Designing an antibody Fv against a YokU family protein

The target is a YokU family protein from Bacillaceae: MIERFECEWCGEEEAYRSRGPVFWELPDGSRAIEITGTPQVFCSGCGIVFTEEAVTIELEDQLLLIDTKPLGEKISYRDLMKIERKLKRNYFRFD

The starting design, numbered sequentially along each chain: VH: QVQLVQSGAEVKKPGASVKVSCKASGYISDDYYAHWVRQAPGQGLEWMGRILIDTNLIKYAPRLQDRVTMTRDTSTSTVYMELSSLRSEDTAVYYCARTEIEEDTQGEVWGQGTTVTVSS VL: DVVMTQSPLSLPVTLGQPASISCKSSQSPPRKGAQITVNWFQQRPGQSPRRLIYKTTNRDSGVPDRFSGSGSGTDFTLKISRVEAEDVGVYYCMQLGAKADTFGQGTRLEIK

Predicted starting complex, target first:
């Protein structure tokens, strides 16, 4: 039995946490990539896929702080999160 | 290994009701949707509604919601679709389908279809 | 109601050649961070429908790898890399929805 909860889109108790592909626009707006195995919420009733806030923040931060030029069309979430962040990010820290 | 067997063909007059059954055999769980889909002669597929077996959560196509009732009997692994106030436009093959909620090796299975003919 | 628009509606293909079927949803994703998903079905002559693809890209068990699904936003595609005689039939896209699930009109694939 999968634990189901209220879907934020359709309101029914048909949403559950899983992993799967998400399509994400790179920070420079040049293209979108497919990120596989991403933590997500899927509603089996209305077919919508959501990324929760914590995952969204993590993805956006990583994509902002790595060199995205060598990325292909598709990468796993695990592999994306392992990419070494660029030195220039340290130069932009305020604090 | 799951099979869906539907009840036999029906001939009805306008204004009558029809109730179609769909019995699952083989490996059975309660974590699935049962869908009803119909296909008028020479036409495409029309979704009629679905029931989440575990919770009995039901959603009907808005065009049909006043005339369709879907029920389940978990003790016999059978789902039912009843369509009332039949019209000639309801002449179709009626399919049931079982859809697993998670990614699953069996995925989705369909019944053989039940022909319902409404003629005056 | 959501409308799913398929193109082409008729698709004659030479054996061994690729085929591509397009499906467009009238409903946009509800917000940033959300994505609509589409399923694809095959109905061979005289048979019940069979799901090929779920959640836009995932093949069901037993579906040959020559079938692939892709798409995002409102635009979705089913591709057959090399059409075989057994692929003759009608193909439907379907979107689950908040109020109702919706099939496209169907695309009839034939061998020419």
């Amino acid at each position: 039995m999968i634990e189901r909860f209220e879907c934020e889109w359709c309101g029914e108790e048909e949403a559950y946490r899983s992993r799967g592909p998400v399509f994400w626009e790179l920070p420079d707006g040049s293209r979108a990539i497919e990120i596989t195995g991403t933590p997500q919420v899927f509603c089996s009733g209305c077919g919508i896929v959501f990324t929760e806030e914590a995952v969204t923040i993590e993805l956006e931060d990583q994509l902002l702080l790595i060199d995205t030029k060598p990325l292909g069309e598709k990468i796993s979430y695990r592999d994306l999160m392992k990419i070494e962040r660029k030195l220039k990010r340290n130069y932009f820290r305020f604090d | 290994q799951v099979q869906l067997v539907q009840s036999g063909a029906e001939v009805k007059k306008p204004g009558a009701s029809v109730k179609v059954s769909c019995k699952a055999s083989g490996y059975i769980s309660d974590d699935y949707y049962a869908h009803w889909v119909r296909q008028a002669p020479g036409q495409g597929l029309e979704w009629m509604g679905r029931i989440l077996i575990d919770t009995n959560l039901i959603k009907y196509a808005p065009r049909l919601q006043d005339r369709v009732t879907m029920t389940r009997d978990t003790s016999t692994s059978t789902v039912y679709m009843e369509l009332s106030s039949l019209r000639s436009e309801d002449t179709a093959v009626y399919y049931c389908a079982r859809t697993e909620i998670e990614e699953d090796t069996q995925g989705e299975v369909w019944g053989q279809g039940t022909t319902v003919t409404v003629s005056s | 109601d959501v409308v799913m628009t398929q193109s082409p509606l008729s698709l004659p293909v030479t054996l061994g050649q690729p085929a591509s079927i397009s499906c467009k949803s009238s409903q946009s994703p509800p917000r940033k961070g959300a994505q609509i998903t589409v399923n694809w079905f095959q109905q061979r002559p005289g048979q019940s429908p069979r799901r090929l693809i779920y959640k836009t890209t995932n093949r069901d068990s037993g579906v040959p790898d020559r079938f692939s699904g892709s798409g995002s936003g409102t635009d979705f595609t089913l591709k057959i890399s090399r059409v075989e005689a057994e692929d003759v039939g009608v193909y439907y896209c379907m979107q689950l929805g908040a109020k109702a699930d919706t099939f496209g009109q169907g695309t009839r694939l034939e061998i020419k």

All structures and binding effects here are computed predictions, not experimental measurements.

The first mutant is heavy L57K + light G33N. Leu57 rests against target Glu12 and Glu14, while Gly33 shares a backbone hydrogen bond with target Thr51. Does the pair hurt or help binding?

Prediction: It helps, and this becomes the working design. Asn33 keeps the backbone bond and adds a side-chain bond to the backbone of target Thr51. Lys57 only grazes target Glu12, and heavy Arg50 loses its salt bridge to target Glu14. The added hydrogen bond may explain the gain, though neither mutation is tested alone.

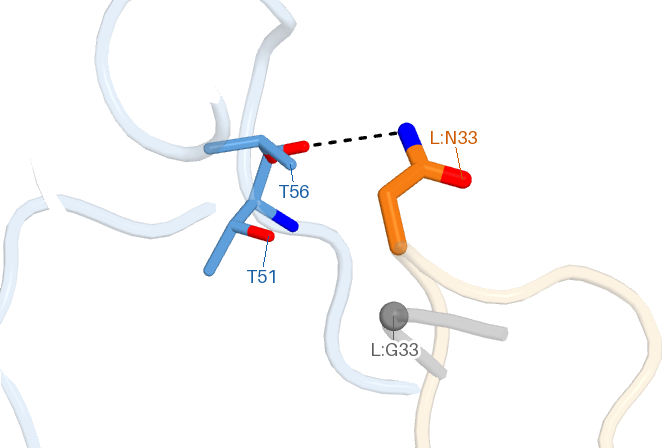
Light G33N beside target Thr51 and Thr56, with the old residue gray, the new one orange and the target's residues blue. Dashes in these pictures mark polar contacts in a single prediction; the description keeps to bonds found in a majority of the models.

In heavy E100R + light D60A, neither original residue has a lasting contact with the target. Would this mutant improve on the working design?

Prediction: Yes, an improvement, and both mutations carry forward. Neither new residue settles against the target, so direct contacts do not explain it. Elsewhere, heavy Arg50 regains its salt bridge and heavy Glu102 meets target Tyr16.

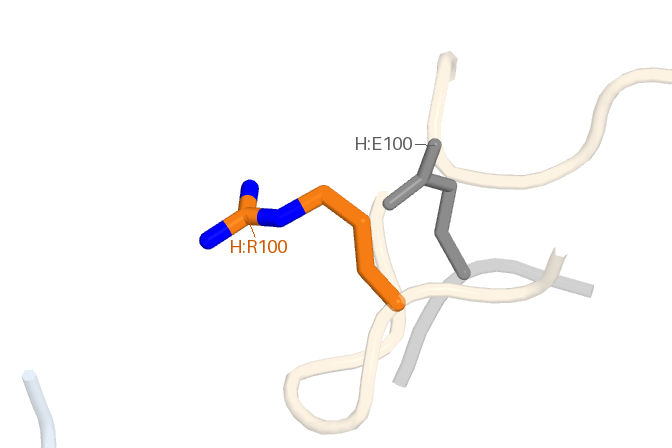
Heavy E100R, with no target residue near enough to draw.

Next is light Q35L + A98V. Gln35 lies against target Val22 and Phe23 and hydrogen-bonds to the latter's backbone; Ala98 brushes target Cys10 and Cys46. Does the change favour binding or disfavour it?

Prediction: It disfavours binding and is dropped. Val98 contacts target Cys10, but Leu35 keeps only a backbone bond to target Val49. Leucine's side chain cannot donate a hydrogen bond, which may contribute to the loss.

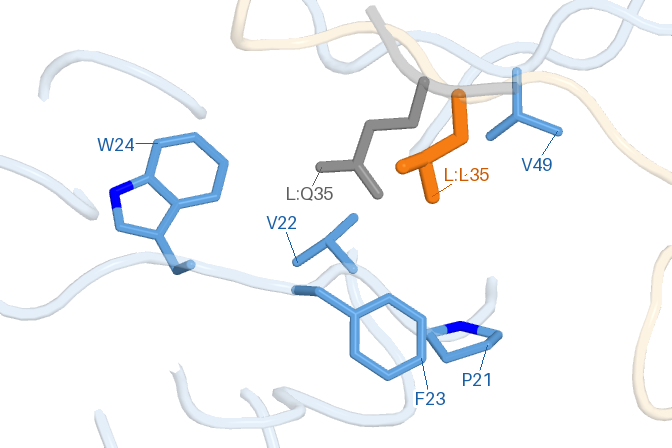
Light Q35L with target Val22, Phe23, Trp24 and Val49.

Light Q35W + T57S changes the same glutamine along with Thr57, which touches target Phe23 and hydrogen-bonds to target Glu34. Is this a gain, a loss or neutral for binding?

Prediction: A gain, and the new working design. Ser57 retains the hydrogen bond. Trp35 spreads across target Val22, Phe23, Trp24, Val49, Phe50 and Thr51, and its ring NH preserves the bond to the Phe23 backbone. A broad ring with a donor plausibly suits this aromatic patch, but the credit belongs to the pair.

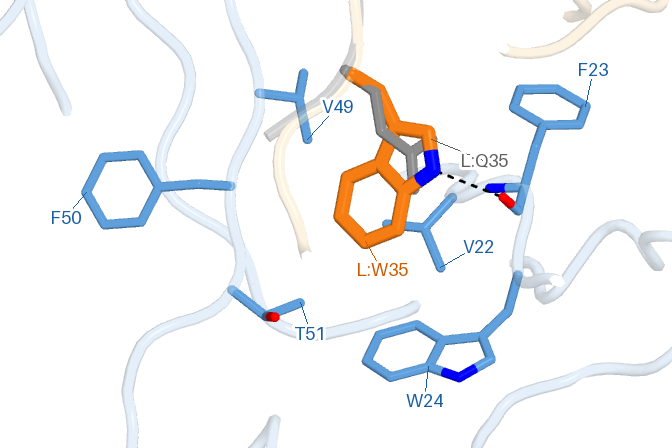
Light Q35W among target Val22 to Trp24 and Val49 to Thr51.

Now consider light T37Y + L96Q. Thr37 bonds to the backbone of target Gly47 through both its backbone and its hydroxyl, and touches target Val49. Leu96 sits against target Cys46 and Gly47. Do these mutations hurt or help?

Prediction: They hurt badly and are discarded. The antibody adopts a different pose, with Tyr37 on target Trp9 and Ile48, and Gln96 also on Trp9. Tyrosine may be too large for a site so close to the target's backbone.

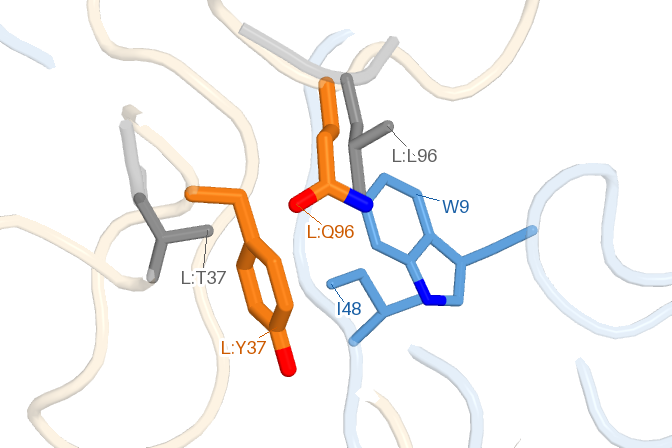
Light T37Y + L96Q near target Trp9 and Ile48, with the old binder laid onto the new pose.

Heavy E102G + light W35Q removes a side chain touching target Ile2 and Tyr16, and returns the tryptophan on the Phe23 patch to glutamine. Would this swap improve binding?

Prediction: No, it is a lateral change, and the working design stays. Gly102 hardly reaches the target, and heavy Ile101 and Glu103 lose backbone bonds to target Tyr16, though heavy Asp104 gains a bond there. Gln35 covers less surface but still bonds to the backbone of target Phe23, suggesting that tryptophan's extra reach is dispensable.

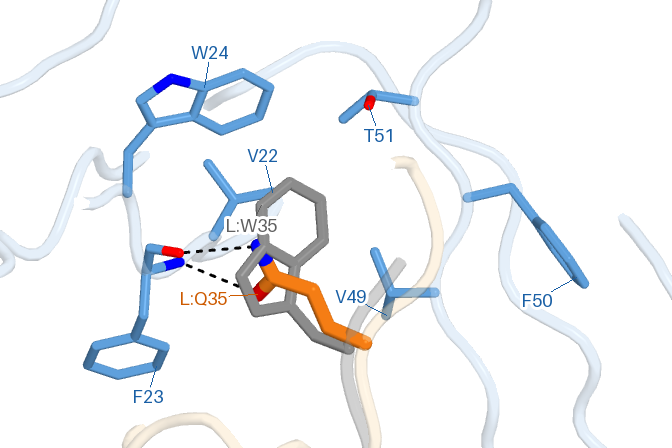
Light W35Q with target Val22 to Trp24 and Val49 to Thr51.

In light A34V + T56P, Ala34 skims target Trp9 and Ile48 to Phe50, while Thr56 leans on target Phe23. Is binding favoured or disfavoured?

Prediction: Neither, it seems, so nothing is kept. Val34 reaches target Ile48 and Pro56 still meets target Phe23. Small gains may be offset by lost packing, such as that of light Leu96 on target Cys46.

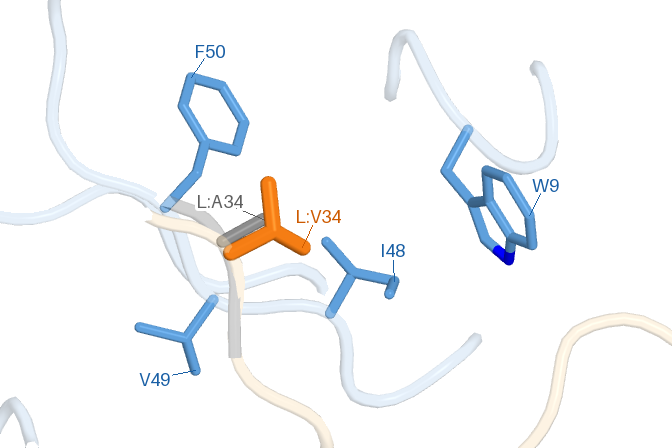
Light A34V beside target Trp9, Ile48, Val49 and Phe50.

Heavy E103D + light W35Q pairs the same tryptophan reversal with a shortening of Glu103, which touches target Phe42 and bonds through its backbone to target Tyr16. Gain, loss or neutral?

Prediction: Neutral, and not adopted. Asp103 gives up the packing but keeps its backbone bond. Gln35 again bonds to target Phe23, supporting the idea that a donor matters more here than bulk.

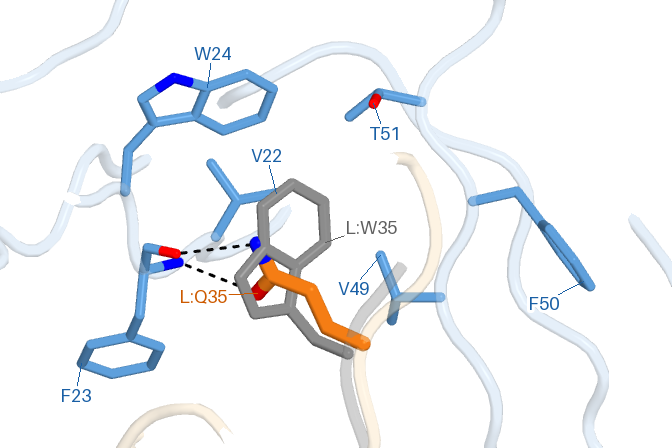
Light W35Q and its target neighbours, including Phe23, Trp24 and Phe50.

Light R31W + L96F introduces aromatic rings. Arg31 forms a salt bridge with target Glu8 and touches target Trp9; Leu96 covers target Cys46 and Gly47. Does this hurt or help?

Prediction: Neither, and the working design stands. Trp31 and Phe96 lie against the same partners as their predecessors. The salt bridge is gone, so it appears replaceable, perhaps by the ring's packing.

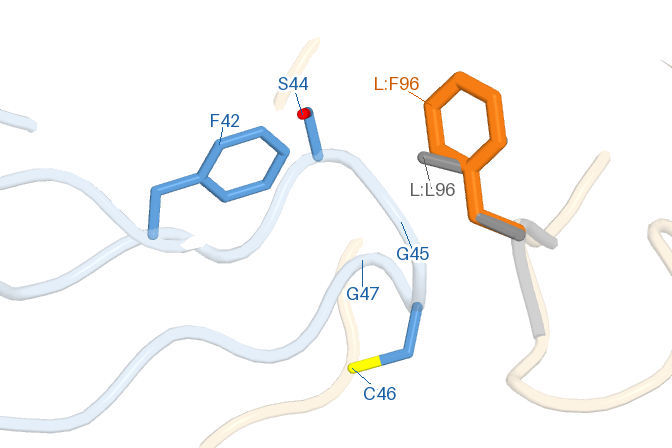
Light L96F with target Phe42 and Ser44 to Gly47.

Next comes heavy Y33L + E102V. Tyr33 hydrogen-bonds to target Glu14, Ser44 and the Gly45 backbone, while Glu102 rests on target Ile2 and Tyr16. Would this make a better binder?

Prediction: No, a setback, and it is dropped. Leu33 scarcely reaches target Ser44, Val102 has no stable contact, and backbone bonds to target Tyr16 disappear. Since the mutant with glycine at heavy 102 was tolerated, losing tyrosine's polar contacts is the likelier cause.

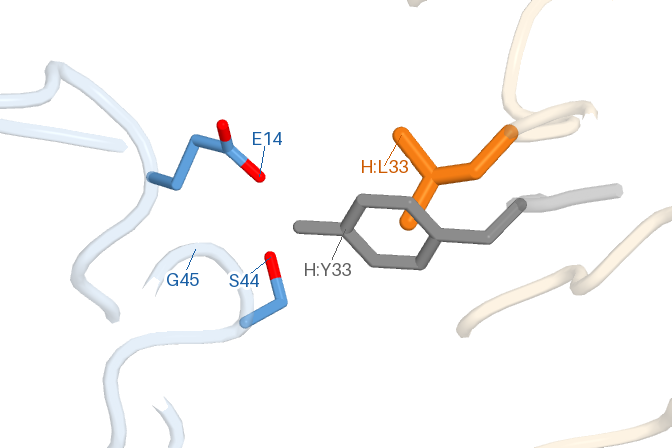
Heavy Y33L beside target Glu14, Ser44 and Gly45.

Light W35L + S57F replaces the tryptophan on target Phe23 and the serine bonded to target Glu34. Does it favour binding or disfavour it?

Prediction: It strongly disfavours binding and is set aside. Phe57 finds target Pro21 and Phe23, but Leu35 retains only its backbone bond to target Val49. Both side-chain hydrogen bonds vanish, and the new hydrophobic contact apparently cannot compensate.

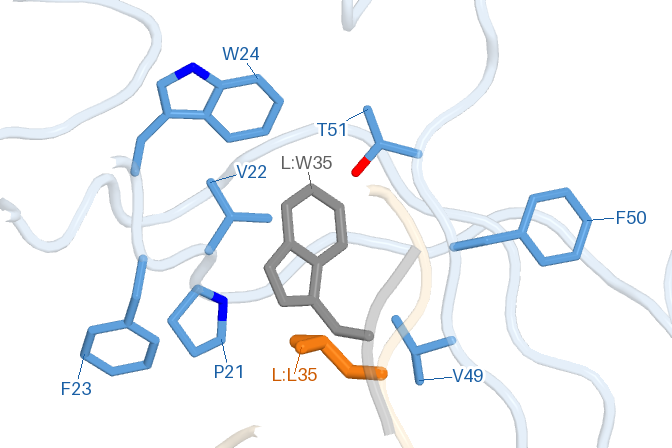
Light W35L among target Pro21 to Trp24 and Val49 to Thr51.

Light T37Q + G97M alters the threonine bonded to target Gly47 and a glycine lightly touching target Gly45 and Cys46. Is the result a gain, a loss or neutral?

Prediction: A loss, so neither is kept. Gln37 still touches target Val49 but loses the bonds to Gly47, and Met97 adds no firm contact. Glutamine is polar, yet probably too long to let the backbones meet.

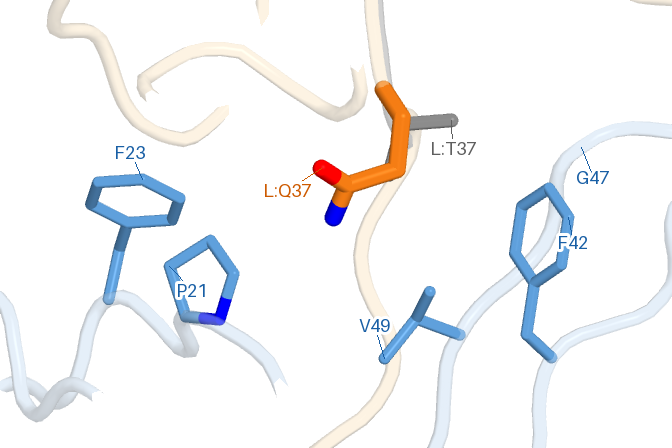
Light T37Q with target Phe23, Phe42, Gly47 and Val49.

In heavy L52M + light P30V, Leu52 contacts target Glu14, and Pro30 sits against target Trp9 and Ile48. Does the exchange hurt or help?

Prediction: Neither, leaving the working design unchanged. Met52 keeps its partner, and Val30 holds on to target Trp9 alone. Both sites seem to accept another nonpolar residue of similar size.

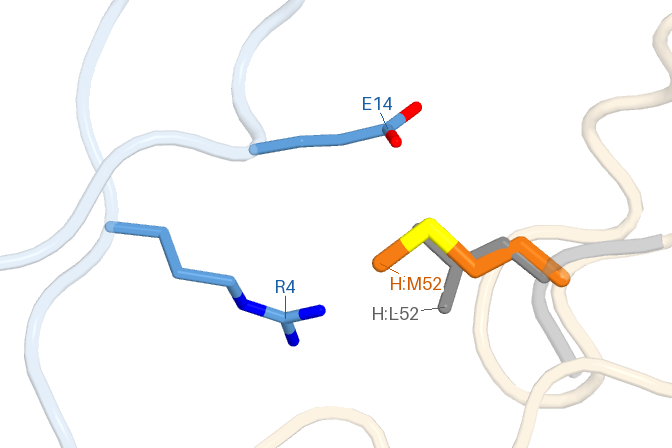
Heavy L52M near target Arg4 and Glu14.

Heavy Y33H + light K32L changes the tyrosine bonded to target Glu14, Ser44 and Gly45, plus a lysine that just reaches target Glu60. Would switching improve binding?

Prediction: No, it is a sideways step and is not taken. Leu32 makes no lasting contact, while His33 bonds to target Glu14 and touches target Ser44. A polar ring seems to preserve enough of tyrosine's role, unlike leucine.

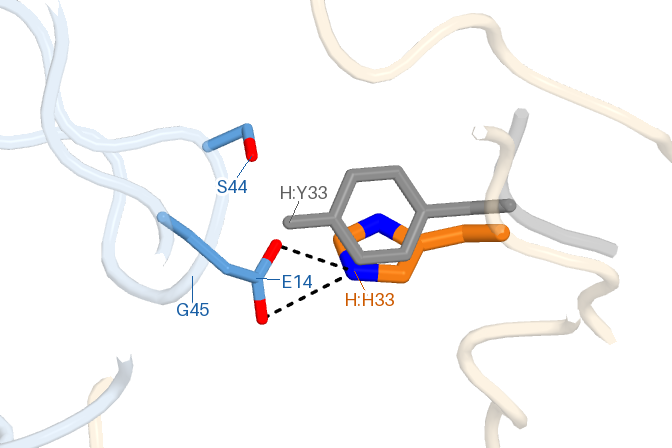
Heavy Y33H beside target Glu14, Ser44 and Gly45.

Heavy R50K + D54E alters two salt-bridging residues: Arg50 pairs with target Glu14, and Asp54 with target Arg4. Does this favour or disfavour binding?

Prediction: Neither, it seems, and the working design remains. Glu54 maintains its bridge, while Lys50 bonds to the backbone of target Gly45 instead. Light Thr37 also loses its backbone-to-backbone bond. Conserving the charges may be enough at these heavy positions.

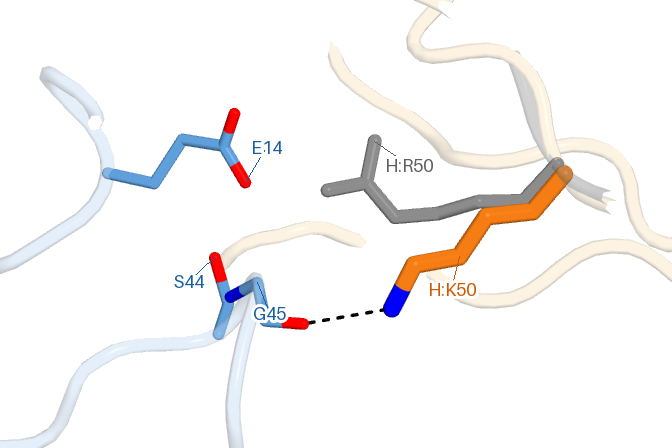
Heavy R50K with target Glu14, Ser44 and Gly45.

Light W35V + T37S shrinks the residues bonded to target Phe23 and Gly47, both of which also lie against target Val49. Gain, loss or neutral?

Prediction: A large loss, and it is discarded. Val35 contacts only target Val49. Ser37 keeps the bonds to target Gly47 but, lacking threonine's methyl group, loses the Val49 contact. The result echoes the leucine mutants at light 35, although either mutation could contribute.

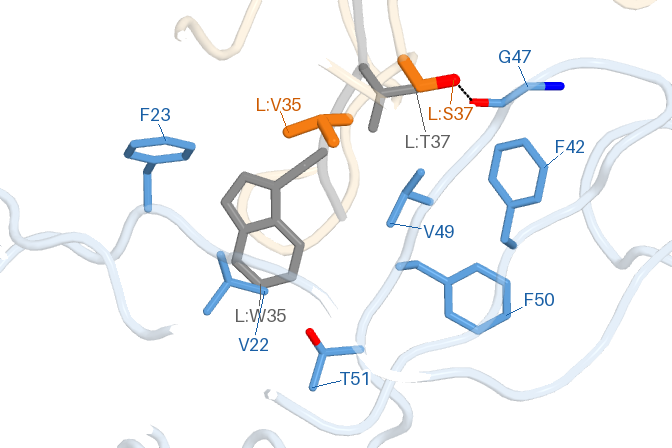
Light W35V + T37S with target Val22, Phe23, Gly47 and Val49.

The best design overall carries heavy L57K + E100R and light G33N + Q35W + T57S + D60A. It is predicted to bind far better than the start, with a confidently modelled interface: VH: QVQLVQSGAEVKKPGASVKVSCKASGYISDDYYAHWVRQAPGQGLEWMGRILIDTNKIKYAPRLQDRVTMTRDTSTSTVYMELSSLRSEDTAVYYCARTRIEEDTQGEVWGQGTTVTVSS VL: DVVMTQSPLSLPVTLGQPASISCKSSQSPPRKNAWITVNWFQQRPGQSPRRLIYKTSNRASGVPDRFSGSGSGTDFTLKISRVEAEDVGVYYCMQLGAKADTFGQGTRLEIK

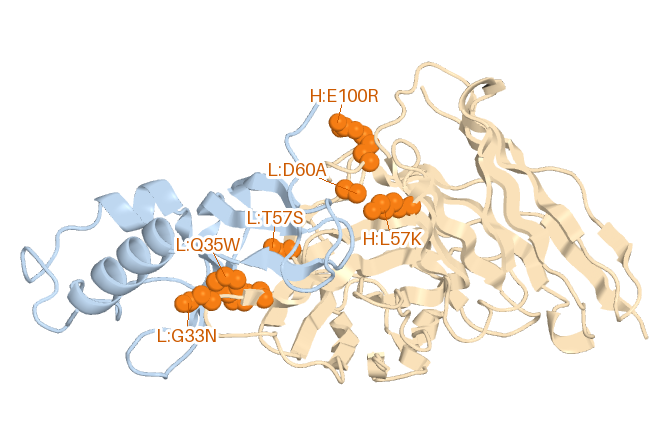
The final complex, with the target pale blue, the binder pale orange and side chains that differ from the start as orange spheres.

What does this target want from a binder? Because the mutations come in pairs, individual roles are inferred. The predictions favour a light-chain loop that follows the target's backbone, with light 33, 35 and 37 bonding to target Thr51, Val49 and Gly47 respectively. The best design has asparagine at light 33. Light 35 does best with tryptophan or glutamine, which both cover target Phe23 and donate a hydrogen bond to its backbone. Light 37 does best with threonine, which is compact and offers both a hydroxyl and a methyl group.

On the heavy chain, the predictions favour a polar ring at 33 facing target Glu14, and accept either tested positive residue at 50 and either acid at 54. There is also latitude at heavy 52 and light 30, 31, 34 and 56, while light 96 takes leucine or phenylalanine. The changes to avoid, judging by the predicted losses, are leucine or valine at light 35, replacing light Thr37, and leucine at heavy 33.